Target, the protein component of ribonuclease P from Marinilabiliaceae: MHQSGFTFGKSEKLCRRKIIDQLFGKGNSFLAFPLKVQFLFTELPEDVPAQVMFSVSKRRFKRAVKRNLLKRRMREAFRLNKHQLHECAQSKSLQMAIAFIYIGDSILDYHTIEKGMKKALIKLTDEMKKNDTIQSRD

Starting nanobody, numbered sequentially along its chain: QVQLQESGGGLVQPGGSLRLSCAASGSTFGLYRMGWYRQVPGKERELVATISTLGNTKFADSARGRFTISRGNAKNTVYLQMNNLKPEDTAVYYCWSLKGGAPASDTWGQGTQVTVSS

Backbone model:
């Protein structure tokens, strides 16, 4: 049975060059193997909590079919697990740009990638909770 | 640093209107949301309304339909038009702004009193 609310639409895709440049220039990162996660809290051109990109190194994976397989697995893992991140961002009026970068040295199965994605999403939610002082008084 | 200057508060009769203004100055690069929160003594600050540089708004249920929010051409000013005011709207109203980053940061104004009383 298909679960409603687990879509990943065009509006959630990070593709604006200016935002990508800011993400990698001003953002912060952490590891959640097999992912490196780059993130930045910033205004997005769409009214969505997050825009996301998925990256796989051409140097490490020379065949496009392999890169596209890994991107698809990362995207599916995000799509199915993003709900808590979205709720937290909406409650705090935050928007973020995120890059999920595959750093495994081989093609890992979906289950392993999803475990890393779940850890990444928990950590991103923790980063939003560090902003609890955003609404603090003077 | 960002500085926020509020104006427009005061005393008004029930059913009346007020317009609050807030201007941001200083290091205003990256301010993507601005808006208003309010506080009744002894309670937590609560959202009233926010607006992005693209015009996307968020309202508390208590404000929806009675209040409107707009942002000036330069995006460093925000206005709250409050219509059909009720005694329960009495509070200190704080301008709020949100600057992007990792981490993100916010800034609060000093507050302006709005009193709705006959």
């Amino acid at each position: 049975m298909h679960q409603s609310g687990f879509t990943f639409g065009k509006s959630e895709k990070l593709c604006r060059r200016k935002i990508i440049d800011q993400l990698f220039g001003k953002g912060n990162s952490f590891l959640a193997f097999p992912l490196k996660v780059q993130f930045l809290f910033t205004e997005l051109p769409e009214d969505v909590p997050a825009q996301v990109m998925f990256s796989v190194s051409k140097r490490r994976f020379k065949r496009a079919v392999k890169r596209n397989l890994l991107k698809r697995r990362m995207r599916e893992a995000f799509r199915l697990n993003k709900h808590q991140l979205h709720e937290c961002a909406q409650s705090k009026s935050l928007q973020m740009a995120i890059a999920f970068i595959y750093i495994g040295d081989s093609i890992l199965d979906y289950h392993t990638i999803e475990k890393g994605m779940k850890k990444a999403l928990i950590k991103l939610t923790d980063e939003m909770k560090k902003n609890d002082t955003i609404q603090s008084r003077d | 640093q960002v500085q926020l200057q509020e104006s427009g508060g005061g005393l008004v009769q029930p059913g009346g209107s007020l317009r609050l203004s807030c201007a941001a100055s200083g290091s205003t690069f990256g301010l993507y949301r601005m808006g208003w929160y309010r506080q009744v003594p002894g309670k937590e600050r609560e959202l009233v309304a926010t607006i992005s540089t693209l015009g996307n708004t968020k309202f508390a249920d208590s404000a929806r339909g009675r209040f409107t929010i707009s942002r000036g051409n330069a995006k460093n000013t925000v206005y709250l038009q409050m219509n059909n005011l009720k005694p329960e709207d009495t509070a200190v109203y704080y301008c709020w702004s949100l600057k992007g980053g990792a981490p993100a940061s916010d800034t609060w104004g000093q507050g302006t009193q709005v009193t709705v009383s006959s």

All structures and changes in binding described here were predicted by computation, and none was checked by measurement.

## Step 1: Y32I + G101I

Binder Y32 in CDR1 lay against target T42 and E43 and hydrogen-bonded to the Q95 backbone. G101 in CDR3 formed a backbone-to-backbone hydrogen bond with target strand residue F41.

Bearing Y32I + G101I, the binder was predicted to bind far less strongly than the starting design, which remained the incumbent. It could not be placed reliably. A branched side chain may crowd the close backbone approach at 101, but neither change was isolated.

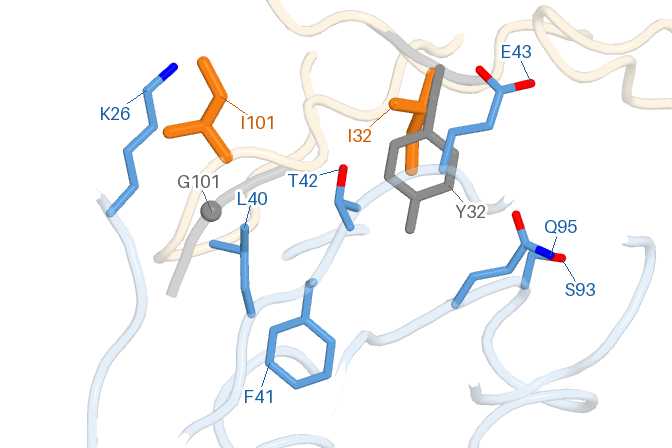
Y32I + G101I overlaid on the earlier pose near target F41, T42 and E43, with old side chains gray, new ones orange and target residues blue. In every panel, a dashed line is a polar contact in that particular model; the text follows the consensus of the predictions, so the two can differ.

## Step 2: K58L + D106W

Binder K58 in CDR2 hydrogen-bonded to the backbone of target Q90, and D106 in CDR3 rested against helical I134.

This pair weakened predicted affinity and was dropped. No dependable pose emerged. Leucine's side chain cannot donate a hydrogen bond, and tryptophan adds considerable bulk, so either could have contributed.

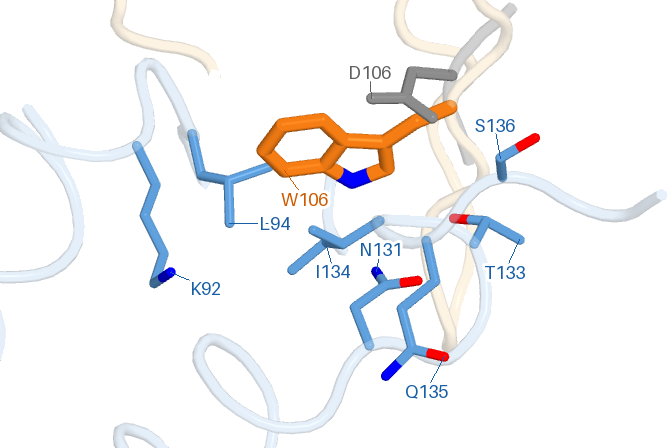
D106W beside target T133, I134 and Q135.

## Step 3: G101H

The binder glycine paired with the target F41 backbone was now changed alone.

The G101H variant was thought to be much less able to bind and was discarded. Its position on the target was uncertain. Glycine probably permits a tight approach or backbone conformation that larger residues cannot match.

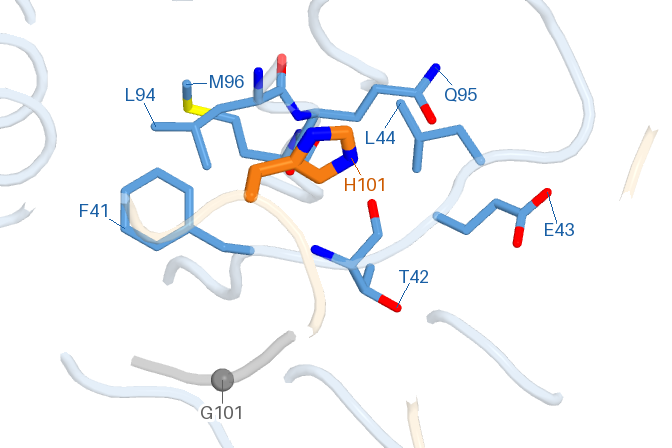
G101H overlaid on the earlier pose near target F41, T42 and Q95.

## Step 4: N56Y + G101R + D106F

Binder N56 in CDR2 only grazed target D47, while G101 bonded to F41 and D106 met I134.

Once these changes were made, the modelled interaction was severely undermined, and the incumbent stayed. No trustworthy structure resulted. Losing G101 is a plausible cause given step 3, although the two new aromatic rings may also have mattered.

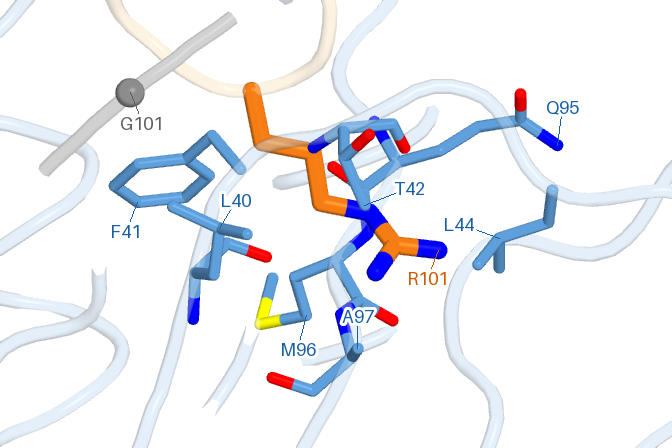
G101R overlaid on the earlier pose near target L40, F41 and T42.

## Step 5: F29I

Binder F29 in CDR1 made only marginal contact with K26, on a target helix.

Bearing F29I, the binder was expected to bind far less strongly, so phenylalanine stayed. The variant had no well-defined pose. Such a light contact does not explain the loss; the ring may instead support the shape of CDR1.

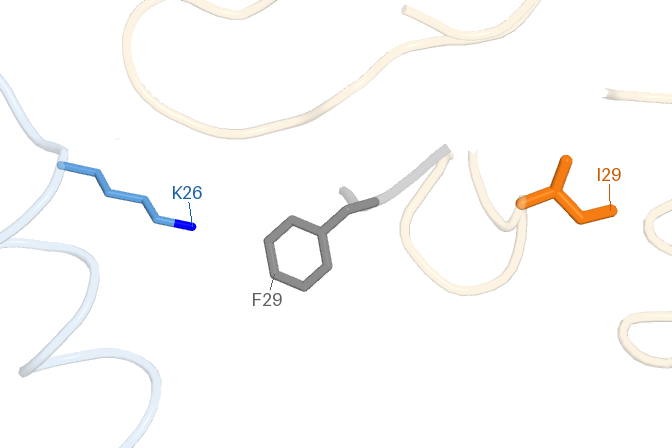
F29I overlaid on the earlier pose beside target K26.

## Step 6: Y32V + N56R

Binder Y32 contacted target T42, E43 and the Q95 backbone, while N56 just reached D47.

This pair improved predicted affinity and became the incumbent. V32 still lay against T42 and E43, though the bond to Q95 was gone. R56 hydrogen-bonded to Q95 and the backbones of L44 and P45, and rested against D47. Arginine's reach and multiple donors seem suited to this acidic target loop, but the two changes share the credit.

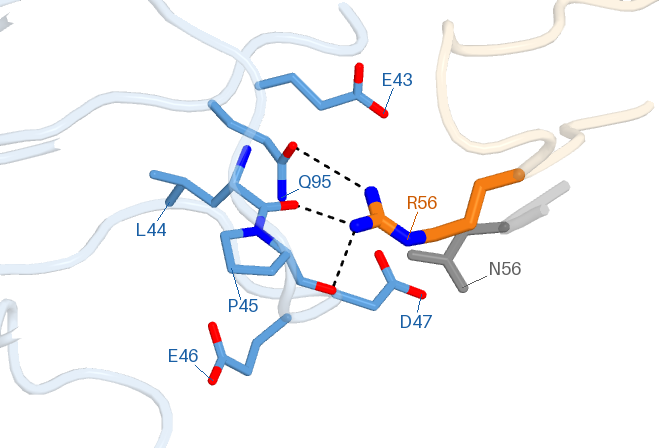
N56R beside target L44, P45, D47 and Q95.

## Step 7: G100Y

Binder G100 in CDR3 lightly brushed target F41.

The G100Y variant was judged far less able to bind in the model and was not kept. Its placement was unreliable, leaving the cause unclear. With the rest of the binder as it stood, the ring may have had no suitable place to sit.

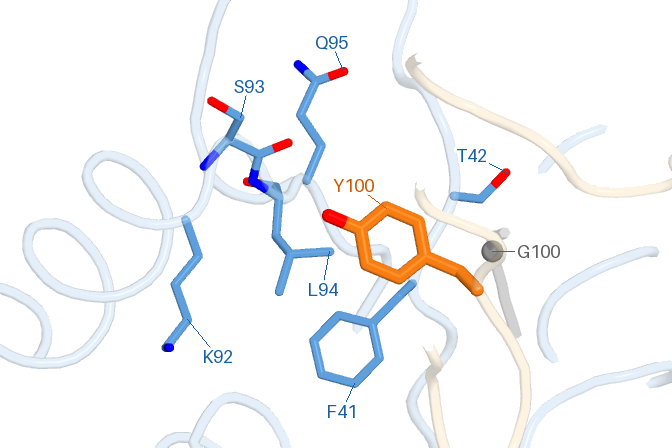
G100Y overlaid on the earlier pose near target F41, S93 and L94.

## Step 8: L54Y + D106S

Binder L54 in CDR2 lay against target E43 and hydrogen-bonded to it through its backbone. D106 now only skimmed I134.

Once both changes were made, the predicted interaction was greatly weakened, and the incumbent stood. Yet Y54 spread across E43, L44 and P45, S106 met T133, and binder framework residue Y37 gained contact with I134. These gains do not explain the decline, although Y54 lacked the backbone bond to E43 and position 106 had lost its charge.

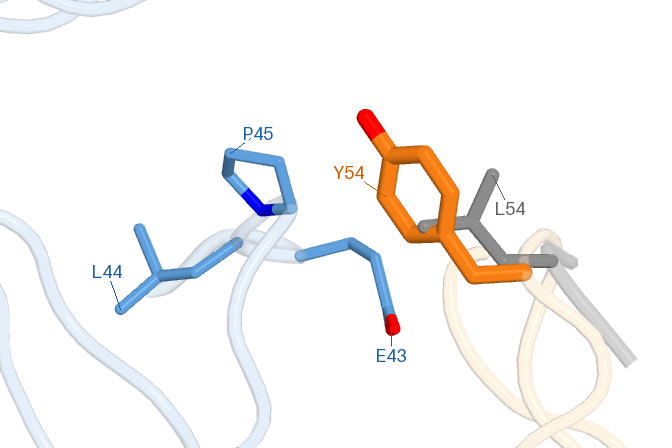
L54Y beside target E43, L44 and P45.

## Step 9: L54I + L98F + D106A

Binder L54 contacted target E43, L98 in CDR3 leaned on L94, and D106 lay at the edge of I134.

Bearing these substitutions, the binder was computed to bind much less strongly, and all were dropped. The complex was too uncertain to interpret. Altered branching, added bulk or the lost carboxylate could each have been responsible.

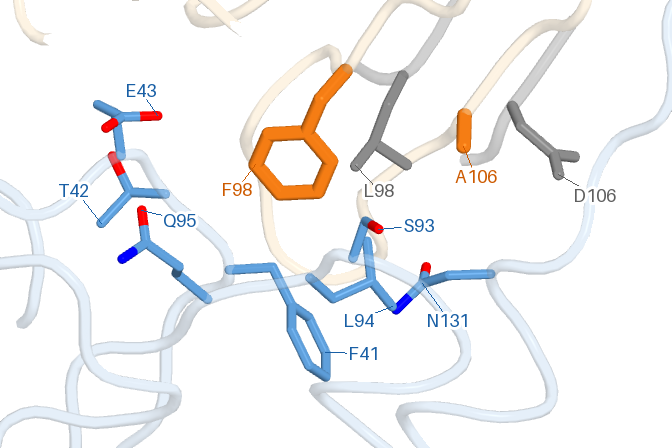
L98F and D106A with target residues including F41, L94 and N131.

## Step 10: R56K

Binder R56 hydrogen-bonded to target Q95 and the L44 and P45 backbones, and lay against D47.

R56K weakened predicted affinity, so arginine stayed. Lysine bonded to the backbones of L44 and E46 but lost P45, D47 and Q95. Since both residues are positive, charge alone seems insufficient: arginine's broad guanidinium group probably bridges the loop and Q95 better.

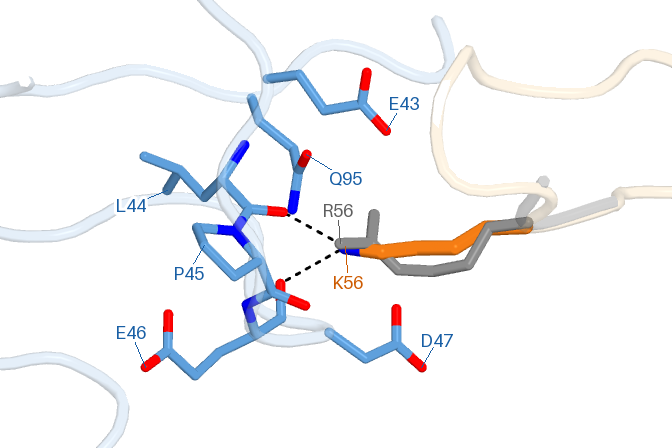
R56K beside target L44, P45, E46, D47 and Q95.

## Step 11: T28V

Binder T28 in CDR1 had no persistent contact with the target.

The T28V variant was thought to be about as able to bind as the incumbent and was not adopted. Valine made no lasting contact either, consistent with a similarly sized replacement away from the interface.

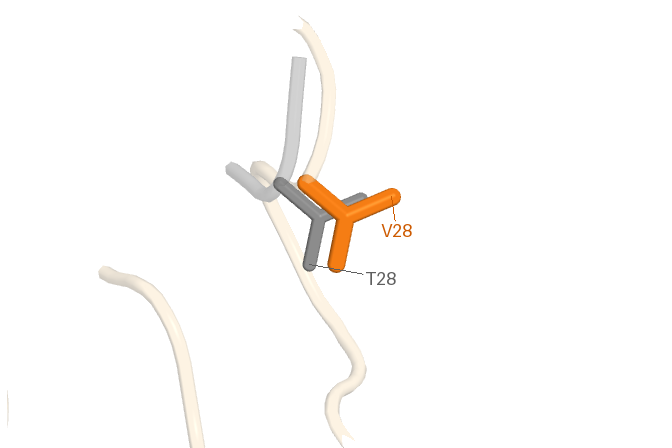
T28V, with no target residue near enough to draw.

## Step 12: L54Y + K58R + G100Y

Binder L54 contacted target E43, K58 bonded to the Q90 backbone, and G100 brushed F41.

Once these changes were made, the modelled interaction was strengthened, giving a new incumbent. The pose shifted. Y54 covered E43, L44 and P45, while Y100 lay against helical Q22 and K26 as well as L40 and T42. R58 only grazed S93 and Q135.

Elsewhere in the binder, R33 gained a salt bridge with target E43, and Y37 reached I134. S52 and T53 lost hydrogen bonds to E43, and R56 lost its bond to P45. Both tyrosines had appeared in weaker variants, so their value probably depends on context: the shifted pose may give the rings room to lie along the target. No single change can be credited.

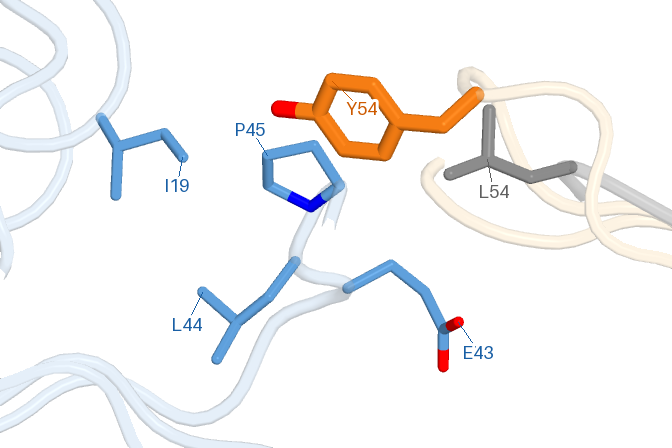
L54Y with target I19, E43, L44 and P45.

## Step 13: R56P + D106W

Binder R56 now formed a salt bridge with target E43, bonded to Q95 and the L44 backbone, and touched D47. D106 lay against T133 and hydrogen-bonded to the I134 backbone.

Bearing R56P + D106W, the binder was predicted to bind far less strongly, and the pair was rejected. No credible pose was found. Proline offers none of arginine's donors and constrains the backbone, while tryptophan replaces a compact polar contact with bulk. Their effects cannot be separated.

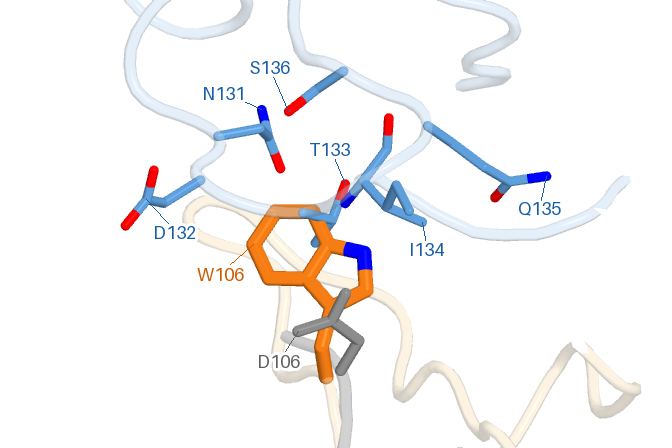
D106W overlaid on the earlier pose near target T133, I134 and Q135.

## Step 14: A102S

Binder A102 in CDR3 nestled against target strand residues N28 and F39.

A102S sharply weakened predicted affinity, so alanine stayed. The variant's binding geometry was uncertain. This spot may favor a small nonpolar group, with serine's hydroxyl shedding water without finding a partner.

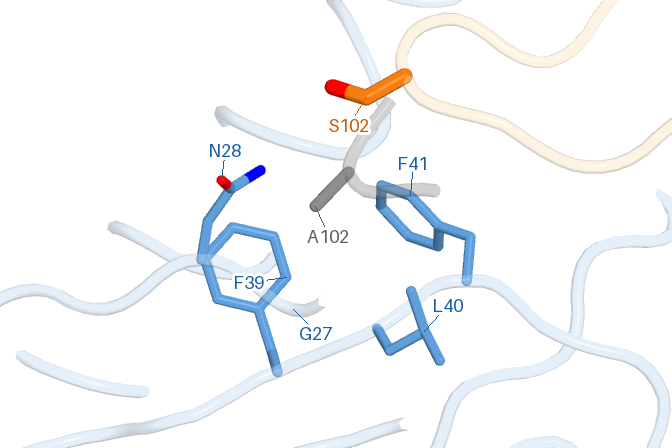
A102S near target G27, N28 and F39.

## Step 15: T28V

Binder T28 still made no sustained target contact in the current incumbent.

This time the T28V variant was thought to be better able to bind, and it became the incumbent. V28 also stayed clear of the target, so contacts do not explain the gain. An indirect effect on CDR1 is possible, but the neutral result in step 11 argues against a general rule.

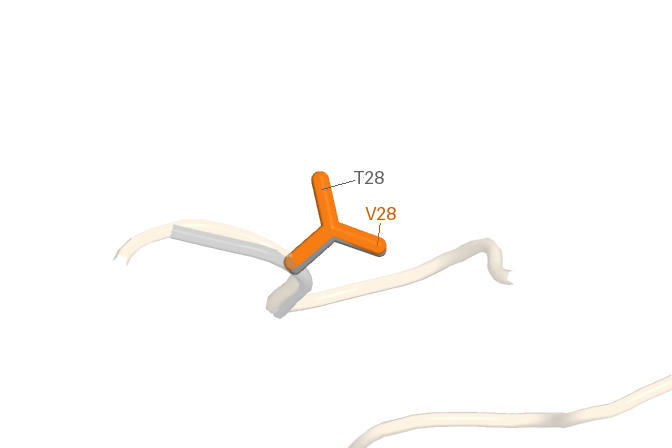
T28V, with no target residue within drawing range.

## Step 16: S52T + W96Y + Y100H

Binder S52 in CDR2 touched target E43. In CDR3, W96 lay against I134 and Q135, and Y100 spanned Q22, K26, L40 and T42.

Once these changes were made, the computed interaction was heavily undermined, and the incumbent was retained. No reliable arrangement emerged. Smaller rings may cover the target less well, or threonine's extra methyl may crowd E43.

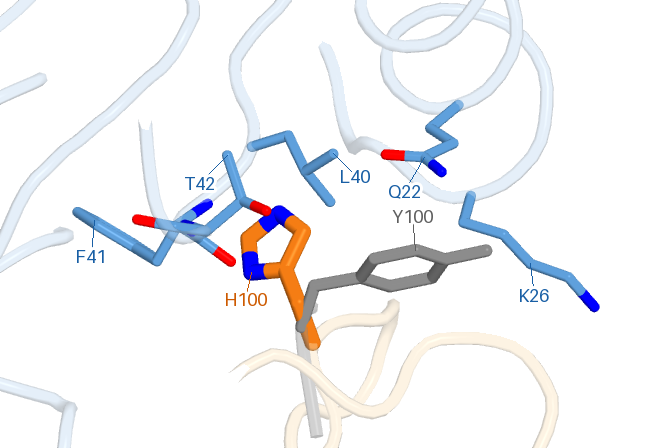
Y100H overlaid on the earlier pose near target Q22, K26, L40 and T42.

## Step 17: R33G + Y54L

Binder R33 in CDR1 lay against target E43 and formed a salt bridge with it, while Y54 covered E43, L44 and P45.

Bearing R33G + Y54L, the binder was expected to bind much less strongly, and neither change was kept. Its pose could not be established. Removing a charge partner and a broad ring together probably loosened its hold on the E43 loop.

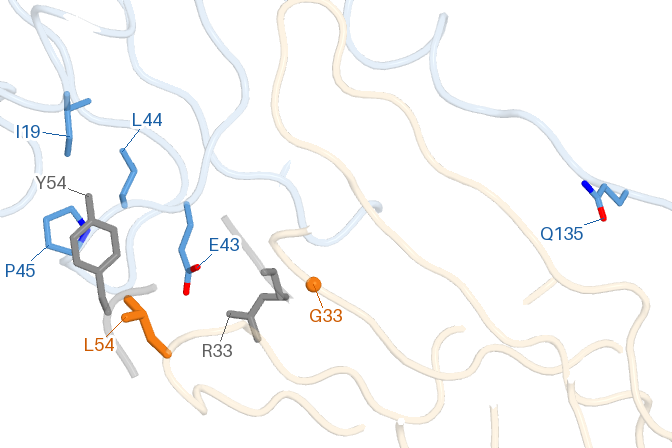
R33G and Y54L near target E43, L44 and P45.

## Step 18: Y54S + Y100G

Binder Y54 rested on the target's E43 loop, and Y100 reached from Q22 and K26 to L40 and T42.

This pair greatly weakened predicted affinity and was discarded. The pose shifted, with G100 only brushing F41. Binder S54 and T53 hydrogen-bonded to E43, and R58 to S93 and the Q90 backbone, but R33 and S52 lost their contacts with E43. The new hydrogen bonds apparently could not replace the aromatic surfaces and salt bridge. R58 alone was not enough to preserve the gain of step 12.

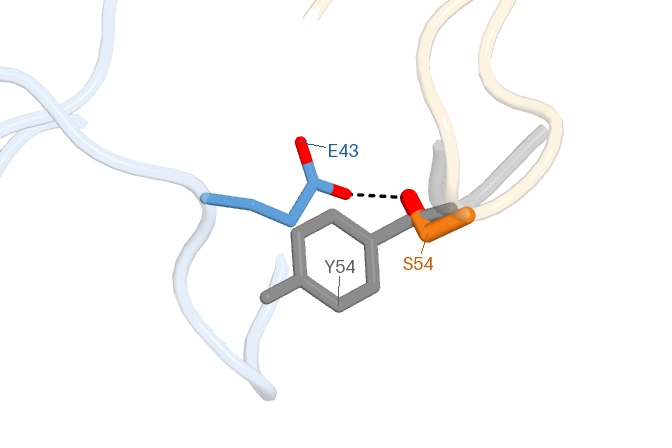
Y54S beside target E43, with the old binder overlaid on the new pose.

## What the target wants

The best design was the incumbent from step 15, carrying T28V + Y32V + L54Y + N56R + K58R + G100Y. It was predicted to bind far better than the start, with a confidently modelled interface.

Final sequence: QVQLQESGGGLVQPGGSLRLSCAASGSVFGLVRMGWYRQVPGKERELVATISTYGRTRFADSARGRFTISRGNAKNTVYLQMNNLKPEDTAVYYCWSLKYGAPASDTWGQGTQVTVSS

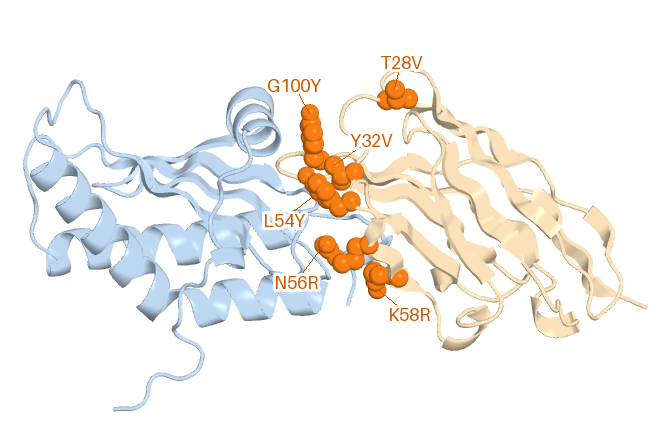
The final complex, with the target pale blue, the binder pale orange and side chains that differ from the start as orange spheres.

The predictions favored surrounding the target's acidic E43 loop with binder R33 and R56 as salt-bridge partners, Y54 as a broad cover, and V32 and S52 alongside. At 56, arginine outperformed lysine, probably by bridging the loop backbone and target Q95.

Along the target's strands, they favored glycine at binder 101, paired with the F41 backbone, and small, nonpolar alanine at 102 against N28 and F39. Tyrosine at 100 extended the interface to target Q22 and K26, but was favored only together with Y54 and R58.

Around target T133 to Q135, the favored design placed aromatic Y37, W96 and W108, aliphatic L98 and polar D106, with P103 and A104 meeting target N131. Support here was less direct, since these positions were either untested or changed only in combinations.

The predictions argued against enlarging binder G101, making A102 polar, swapping F29 for isoleucine or removing both interface tyrosines at 54 and 100. Every variant that replaced D106 also fared worse, though each carried other changes.